# Shaping a helical minibinder against a Sporomusaceae 3'-5' exonuclease

The target is a 3'-5' exonuclease from Sporomusaceae, possibly a single domain of the full protein. Its binding site combines a cluster of acidic residues with hydrophobic patches, accessible backbone groups and several arginines.

Target sequence: MEFVAIDFETANRDASSACALGLAIVKGGKITAKHHWLIRPPQDYFRADFTDIHGITAAAVRNCPSFKEIWPEVKPFLEGACLVAHNARFDRSVLQASLEHYGLALPAKSFFVCTLELSRHTWKLPKNNLAAVANYLDLPLQHHQAESDALACAGILLRAADYWQCTSIEGLIDKTGLRRIL

Starting binder, 72 residues: QLSEEEALERTQDEMEYRIEELIAELGADSPRVQRITSRYWGYFYVQYKRWNRGEDEDITFDEAAADIFSDD

The binder meets the site mainly through helix 2, while helix 1 pairs acidic side chains with target arginines. Each variant is built on the template, the best design so far, and mutation positions always refer to the binder. All structures and effects on binding are a prediction model's presumably reasonable guesses, not measurements.

## 1. Positions 45 and 52

The variant changes Y to M at position 45 and N to F at position 52, both in helix 2. Binder Y45 hydrogen-bonds to target E9 and rests against target F50 and I53, while binder N52 bonds to the backbone of target L130 and A131.

It ranks far worse, and the template stays. The model cannot place the binder reliably, so its new contacts are unknown. Both mutations remove a polar group, and either loss could be responsible.

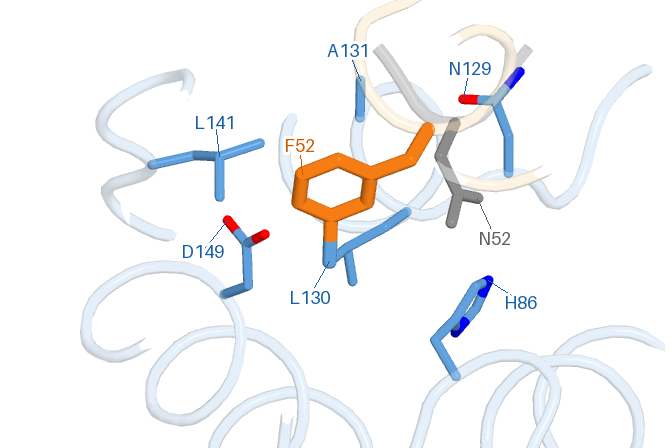
N to F at position 52 near target N129, L130 and A131, with the old side chain gray, the new one orange and target residues blue. Throughout, dashed lines are the polar contacts of just the one model drawn; the text goes by what most predictions agree on, which may be fewer bonds.

## 2. Positions 3 and 9

The mutations are S to A at position 3, a loop residue with no lasting target contact, and E to R at position 9 in helix 1, where glutamate forms salt bridges with target R120 and R179.

The pair is predicted to bind worse and is dropped. No dependable complex emerges, but placing a positive charge beside those arginines is a plausible cause.

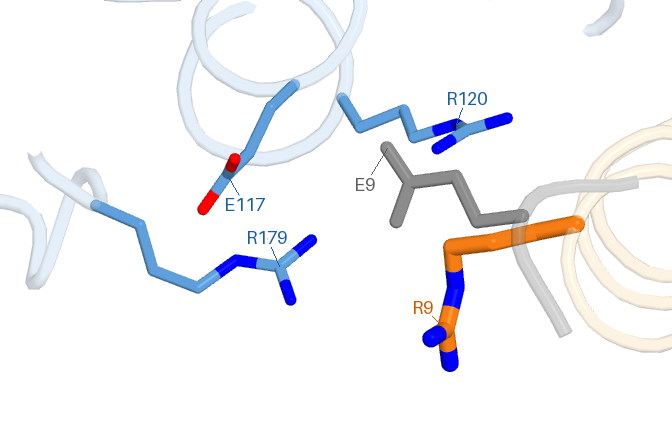
E to R at position 9, with target E117, R120 and R179.

## 3. Positions 16 and 52

E to Y at position 16 replaces a helix 1 salt-bridge partner of target R89. N to I at position 52 replaces the amide beside the target's L130 backbone.

This variant comes out far behind in the prediction and is discarded, its placement uncertain. Isoleucine, like phenylalanine, offers no side-chain hydrogen bond, although removing the acid at position 16 may also matter.

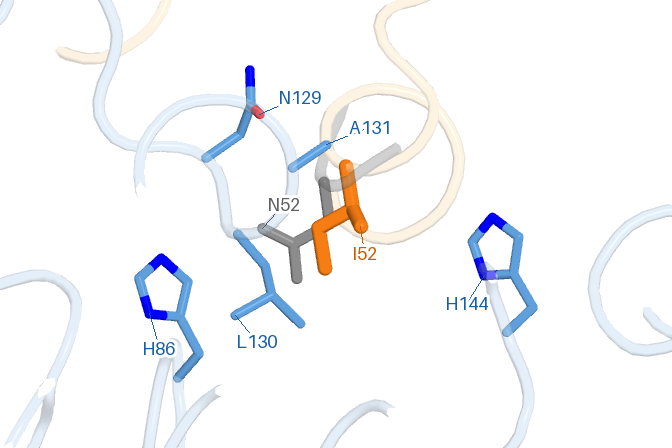
N to I at position 52, with target N129, L130 and A131.

## 4. Positions 5, 45 and 52

Here the mutations are E to S at position 5, Y to I at position 45 and N to F at position 52. Binder E5, in helix 1, touches target L116 and hydrogen-bonds to target N128. The tyrosine and asparagine bond to target E9 and L130, respectively.

Predicted binding is far worse, and the template is unchanged. With no trustworthy structure, the cause remains open. Every steep drop so far shares a hydrophobic residue at position 52, suggesting that the target backbone there needs a polar partner.

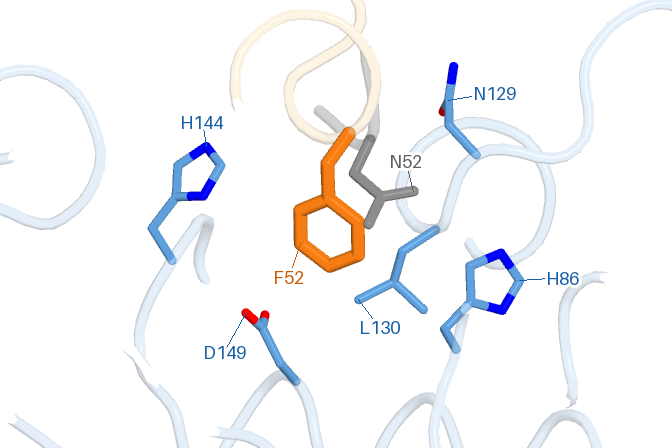
N to F at position 52, with target H86, L130 and D149.

## 5. Positions 41 and 44

Helix 2 receives W to F at position 41 and F to M at position 44. The tryptophan lies against target R13, A15, F90 and S93, and the original phenylalanine against target F90.

The variant ranks better and becomes the template. Binder F41 settles among target T10, R13, D14, A15 and V94, while binder M44 finds no stable partner and positions 5, 38 and 46 lose some packing. The smaller ring may fit this pocket more comfortably, but neither mutation is tested alone.

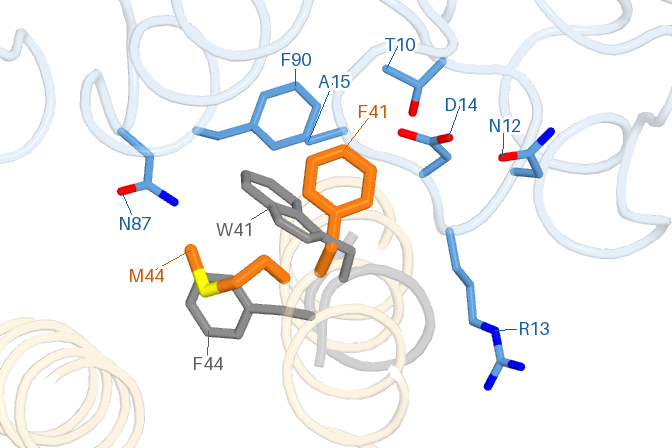
W to F at position 41 and F to M at position 44, with target T10, R13, A15 and F90.

## 6. Positions 16, 45 and 53

This variant combines E to Q at position 16, Y to F at position 45 and R to K at position 53. The glutamate now only grazes target R89, the tyrosine bonds to target E9, and the helix 2 arginine engages target H143 and H144.

It ranks worse and is set aside. Binder Q16 hydrogen-bonds to target R89, and the lysine keeps the histidine contacts. Binder F45 gains packing against target T10, H54 and F90 but loses the bond to target E9. The missing hydroxyl may outweigh the added contact.

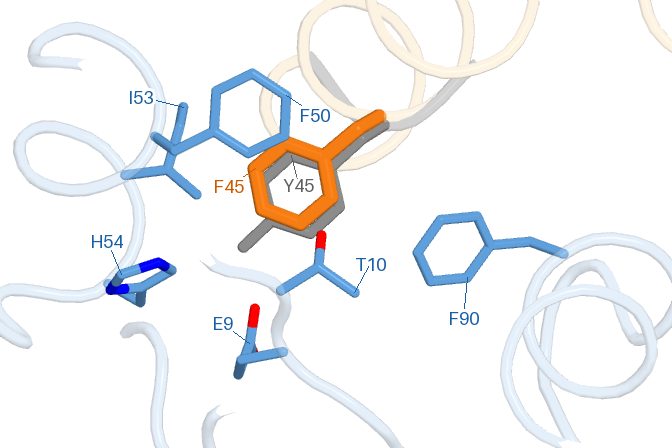
Y to F at position 45, with target E9, F50, I53 and F90.

## 7. Positions 41 and 50

F to R at position 41 replaces the ring between target T10, A15 and V94. R to K at position 50 alters a helix 2 residue lying against target I53.

The result falls behind the template in the prediction and is not kept. Lysine preserves its contact, but binder R41 touches only target A15. A flexible, charged chain probably fills the pocket poorly.

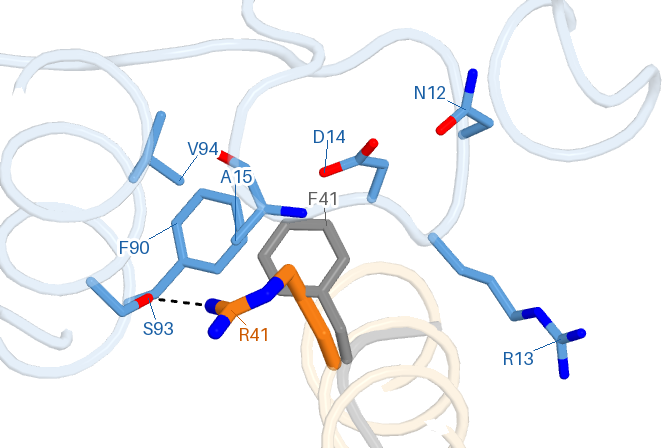
F to R at position 41, with target R13, A15, F90 and V94.

## 8. Positions 15 and 61

The mutations are M to L at position 15 in helix 1 and F to Y at position 61 in helix 3. Neither original residue consistently touches the target.

The ranking is essentially unchanged, so the template stays. Both replacements also remain off the interface, which may explain the tie. Hydrogen bonds gained elsewhere, to target N129 and N87, bring no evident benefit.

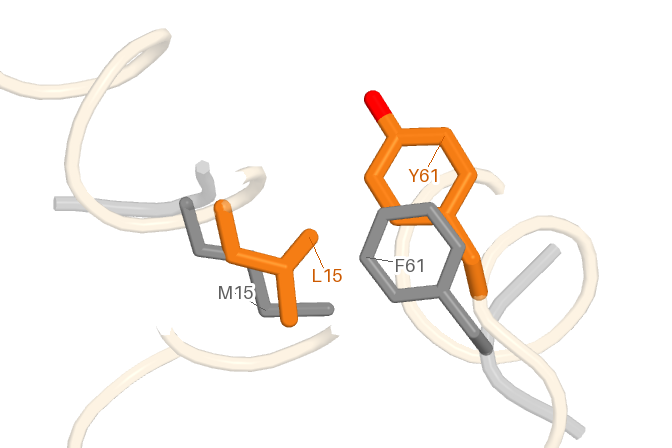
M to L at position 15 and F to Y at position 61, with no target residue near enough to draw.

## 9. Positions 13, 41 and 48

D to E at position 13 accompanies F to L at position 41 and Y to H at position 48. The helix 1 aspartate pairs with target R89. In helix 2, the phenylalanine fills the pocket around target A15 and the tyrosine leans on target N87.

The combination is predicted to bind far worse and is discarded. Binder E13 merely brushes target R89 and R179, and the leucine reaches only target A15. These losses probably outweigh the histidine's contacts with target N87, F90 and the H86 backbone.

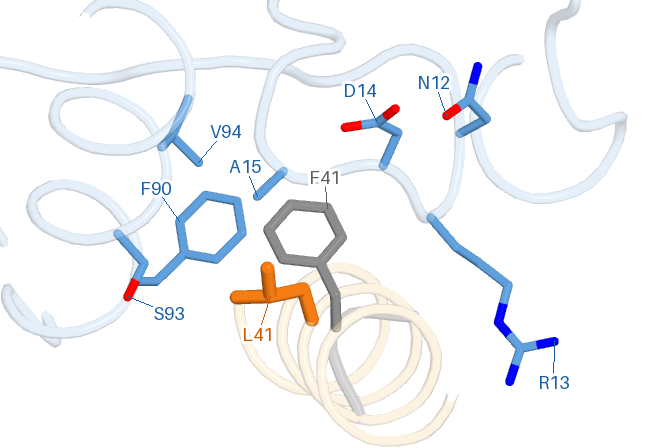
F to L at position 41, with target R13, A15, F90 and V94.

## 10. Positions 9 and 63

The variant carries E to D at position 9 and E to G at position 63. Binder E9 bridges to target R120 and R179 but sits close to the negative target E117. Binder E63, in helix 3, has no regular target partner.

It comes out ahead in the prediction, and both mutations enter the template. Binder D9 keeps only the bridge to target R120 and no longer crowds target E117, while the backbone of binder W51 bonds to target N129. The shorter acid may ease repulsion, though the glycine, still off the interface, could contribute.

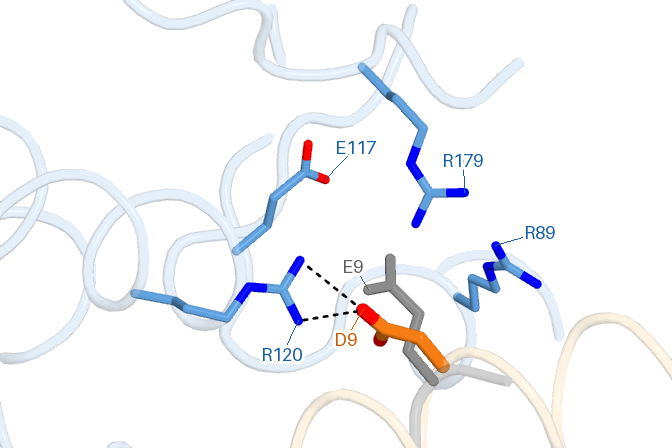
E to D at position 9, with target E117, R120 and R179.

## 11. Positions 8 and 49

L to E at position 8 changes a helix 1 residue that skims target N87 and L116. K to Y at position 49 replaces a helix 2 lysine that forms salt bridges with target D7 and E9 and bonds to the target's F8 backbone.

This variant ranks far worse and is dropped. Binder E8 makes no lasting contact. The tyrosine hydrogen-bonds to target E9 and the T10 backbone, but a neutral ring probably cannot replace a positive charge in this acidic cluster.

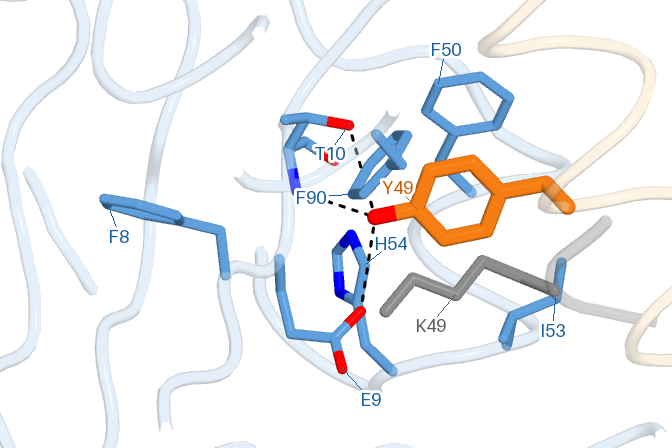
K to Y at position 49, with target F8, E9, T10 and I53.

## 12. Positions 4, 12 and 67

The mutations are E to A at position 4 and Q to H at position 12 in helix 1, with D to Y at position 67 in helix 3. Only the glutamine steadily engages the target, bonding to its N87 and touching its R89.

The variant is predicted to bind better and becomes the template. Binder A4 stays off the interface, H12 keeps only the target R89 contact, and binder Y67 hydrogen-bonds to target R13. This foothold for helix 3 may offset the lost bonds, including binder E16's salt bridge, and a new approach of binder R39 to the like-charged target R13. Individual contributions remain unresolved.

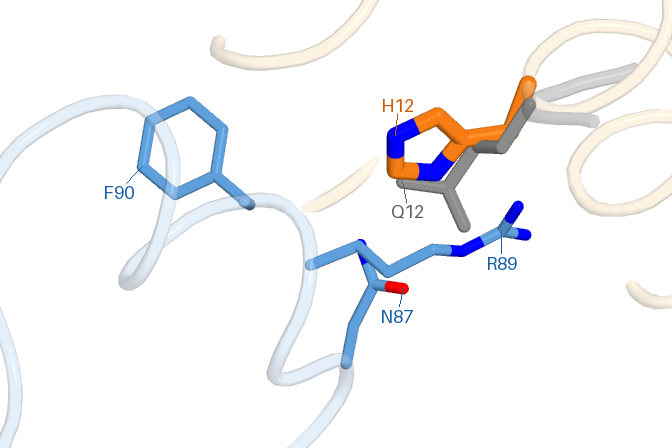
Q to H at position 12, with target N87, R89 and F90.

## 13. Positions 12 and 41

H to L at position 12 is paired with F to W at position 41. The histidine touches target R89, and the phenylalanine contacts target T10, R13, D14, A15, F90 and V94.

The prediction puts this variant far behind, so the template holds. Leucine still meets target R89, but tryptophan touches only target A15 and S93. The larger ring may be harder to accommodate, although losing histidine could also count.

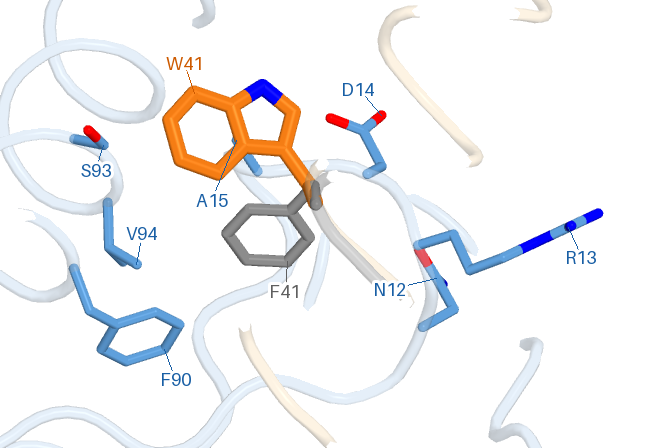
F to W at position 41, with target A15, F90, S93 and V94.

## 14. Positions 12, 16 and 39

This variant makes H to R at position 12, E to D at position 16 and R to K at position 39. The histidine rests on target R89, the glutamate lightly contacts target R89 and R92, and the helix 2 arginine lies near target R13.

It ranks better and is adopted as the template. Binder D16 forms a salt bridge with target R89 as binder D13 loses its own, and binder R12 lies against that arginine despite their like charges. Binder K39 only grazes target R13. Reduced repulsion there and the relocated bridge are both possible explanations.

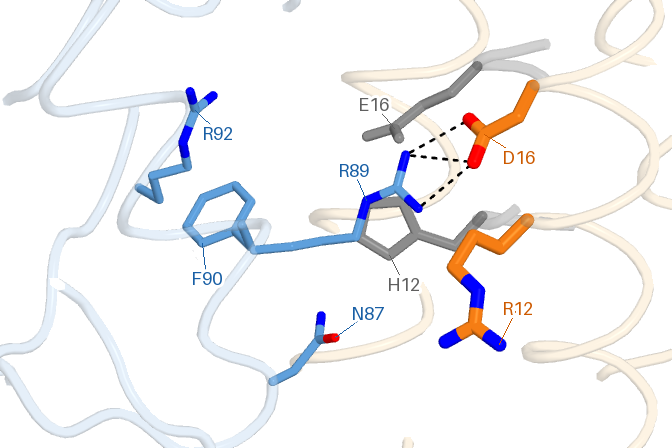
H to R at position 12 and E to D at position 16, with target N87, R89 and R92.

## 15. Positions 38 and 41

S to G at position 38 removes a helix 2 serine bonded to the target's R13 backbone. F to W at position 41 enlarges the ring in the neighbouring pocket.

Binding is predicted to be worse, and neither mutation is kept. Glycine loses the hydrogen bond and may loosen the helix. Tryptophan retains the pocket contacts and adds a bond to target S93, so its contacts do not explain the decline.

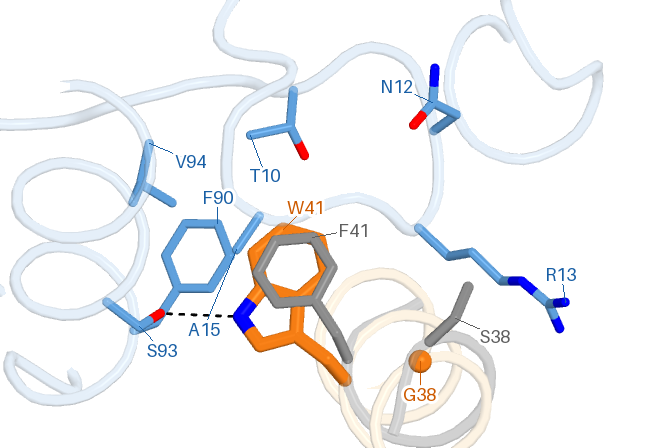
F to W at position 41 and S to G at position 38, with target R13, A15, F90 and S93.

## What the target wants

Variant 14 is the best design overall, ranking far better than the start with a confidently modelled interface. It accumulates the mutations of variants 5, 10, 12 and 14, with arginine superseding histidine at position 12.

Final sequence: QLSAEEALDRTRDEMDYRIEELIAELGADSPRVQRITSKYFGYMYVQYKRWNRGEDEDITFDGAAAYIFSDD

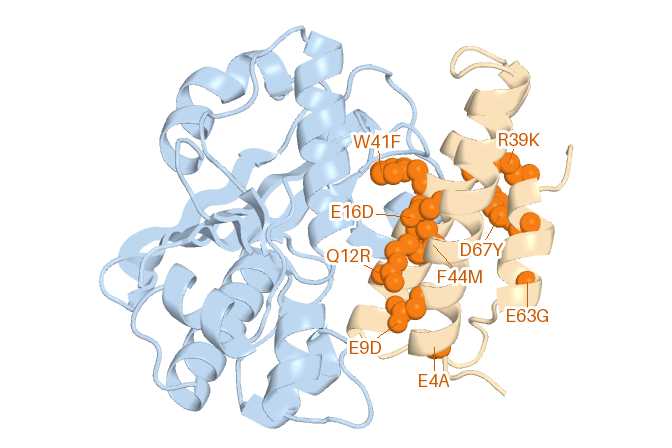
The final complex, with the target pale blue, the binder pale orange and side chains that differ from the start as orange spheres.

The predictions favor an interface carried by helix 2: phenylalanine at position 41 for the pocket around target A15, tyrosine at 45 for both packing and a hydrogen bond, lysine at 49 for target D7, E9 and D149, and asparagine at 52 for the backbone at target L130. Binder S38, Y48, W51 and R53 extend this surface. At its edges, the favored design places short acids at positions 9 and 16 against target R120 and R89, and tyrosine at 67 against target R13.

The predictions disfavor variants with a hydrophobic residue at 52, no hydroxyl at 45, a neutral ring at 49, a positive charge at 9, or arginine, leucine or tryptophan at 41. Because the mutations always come in groups, each of these preferences remains an inference.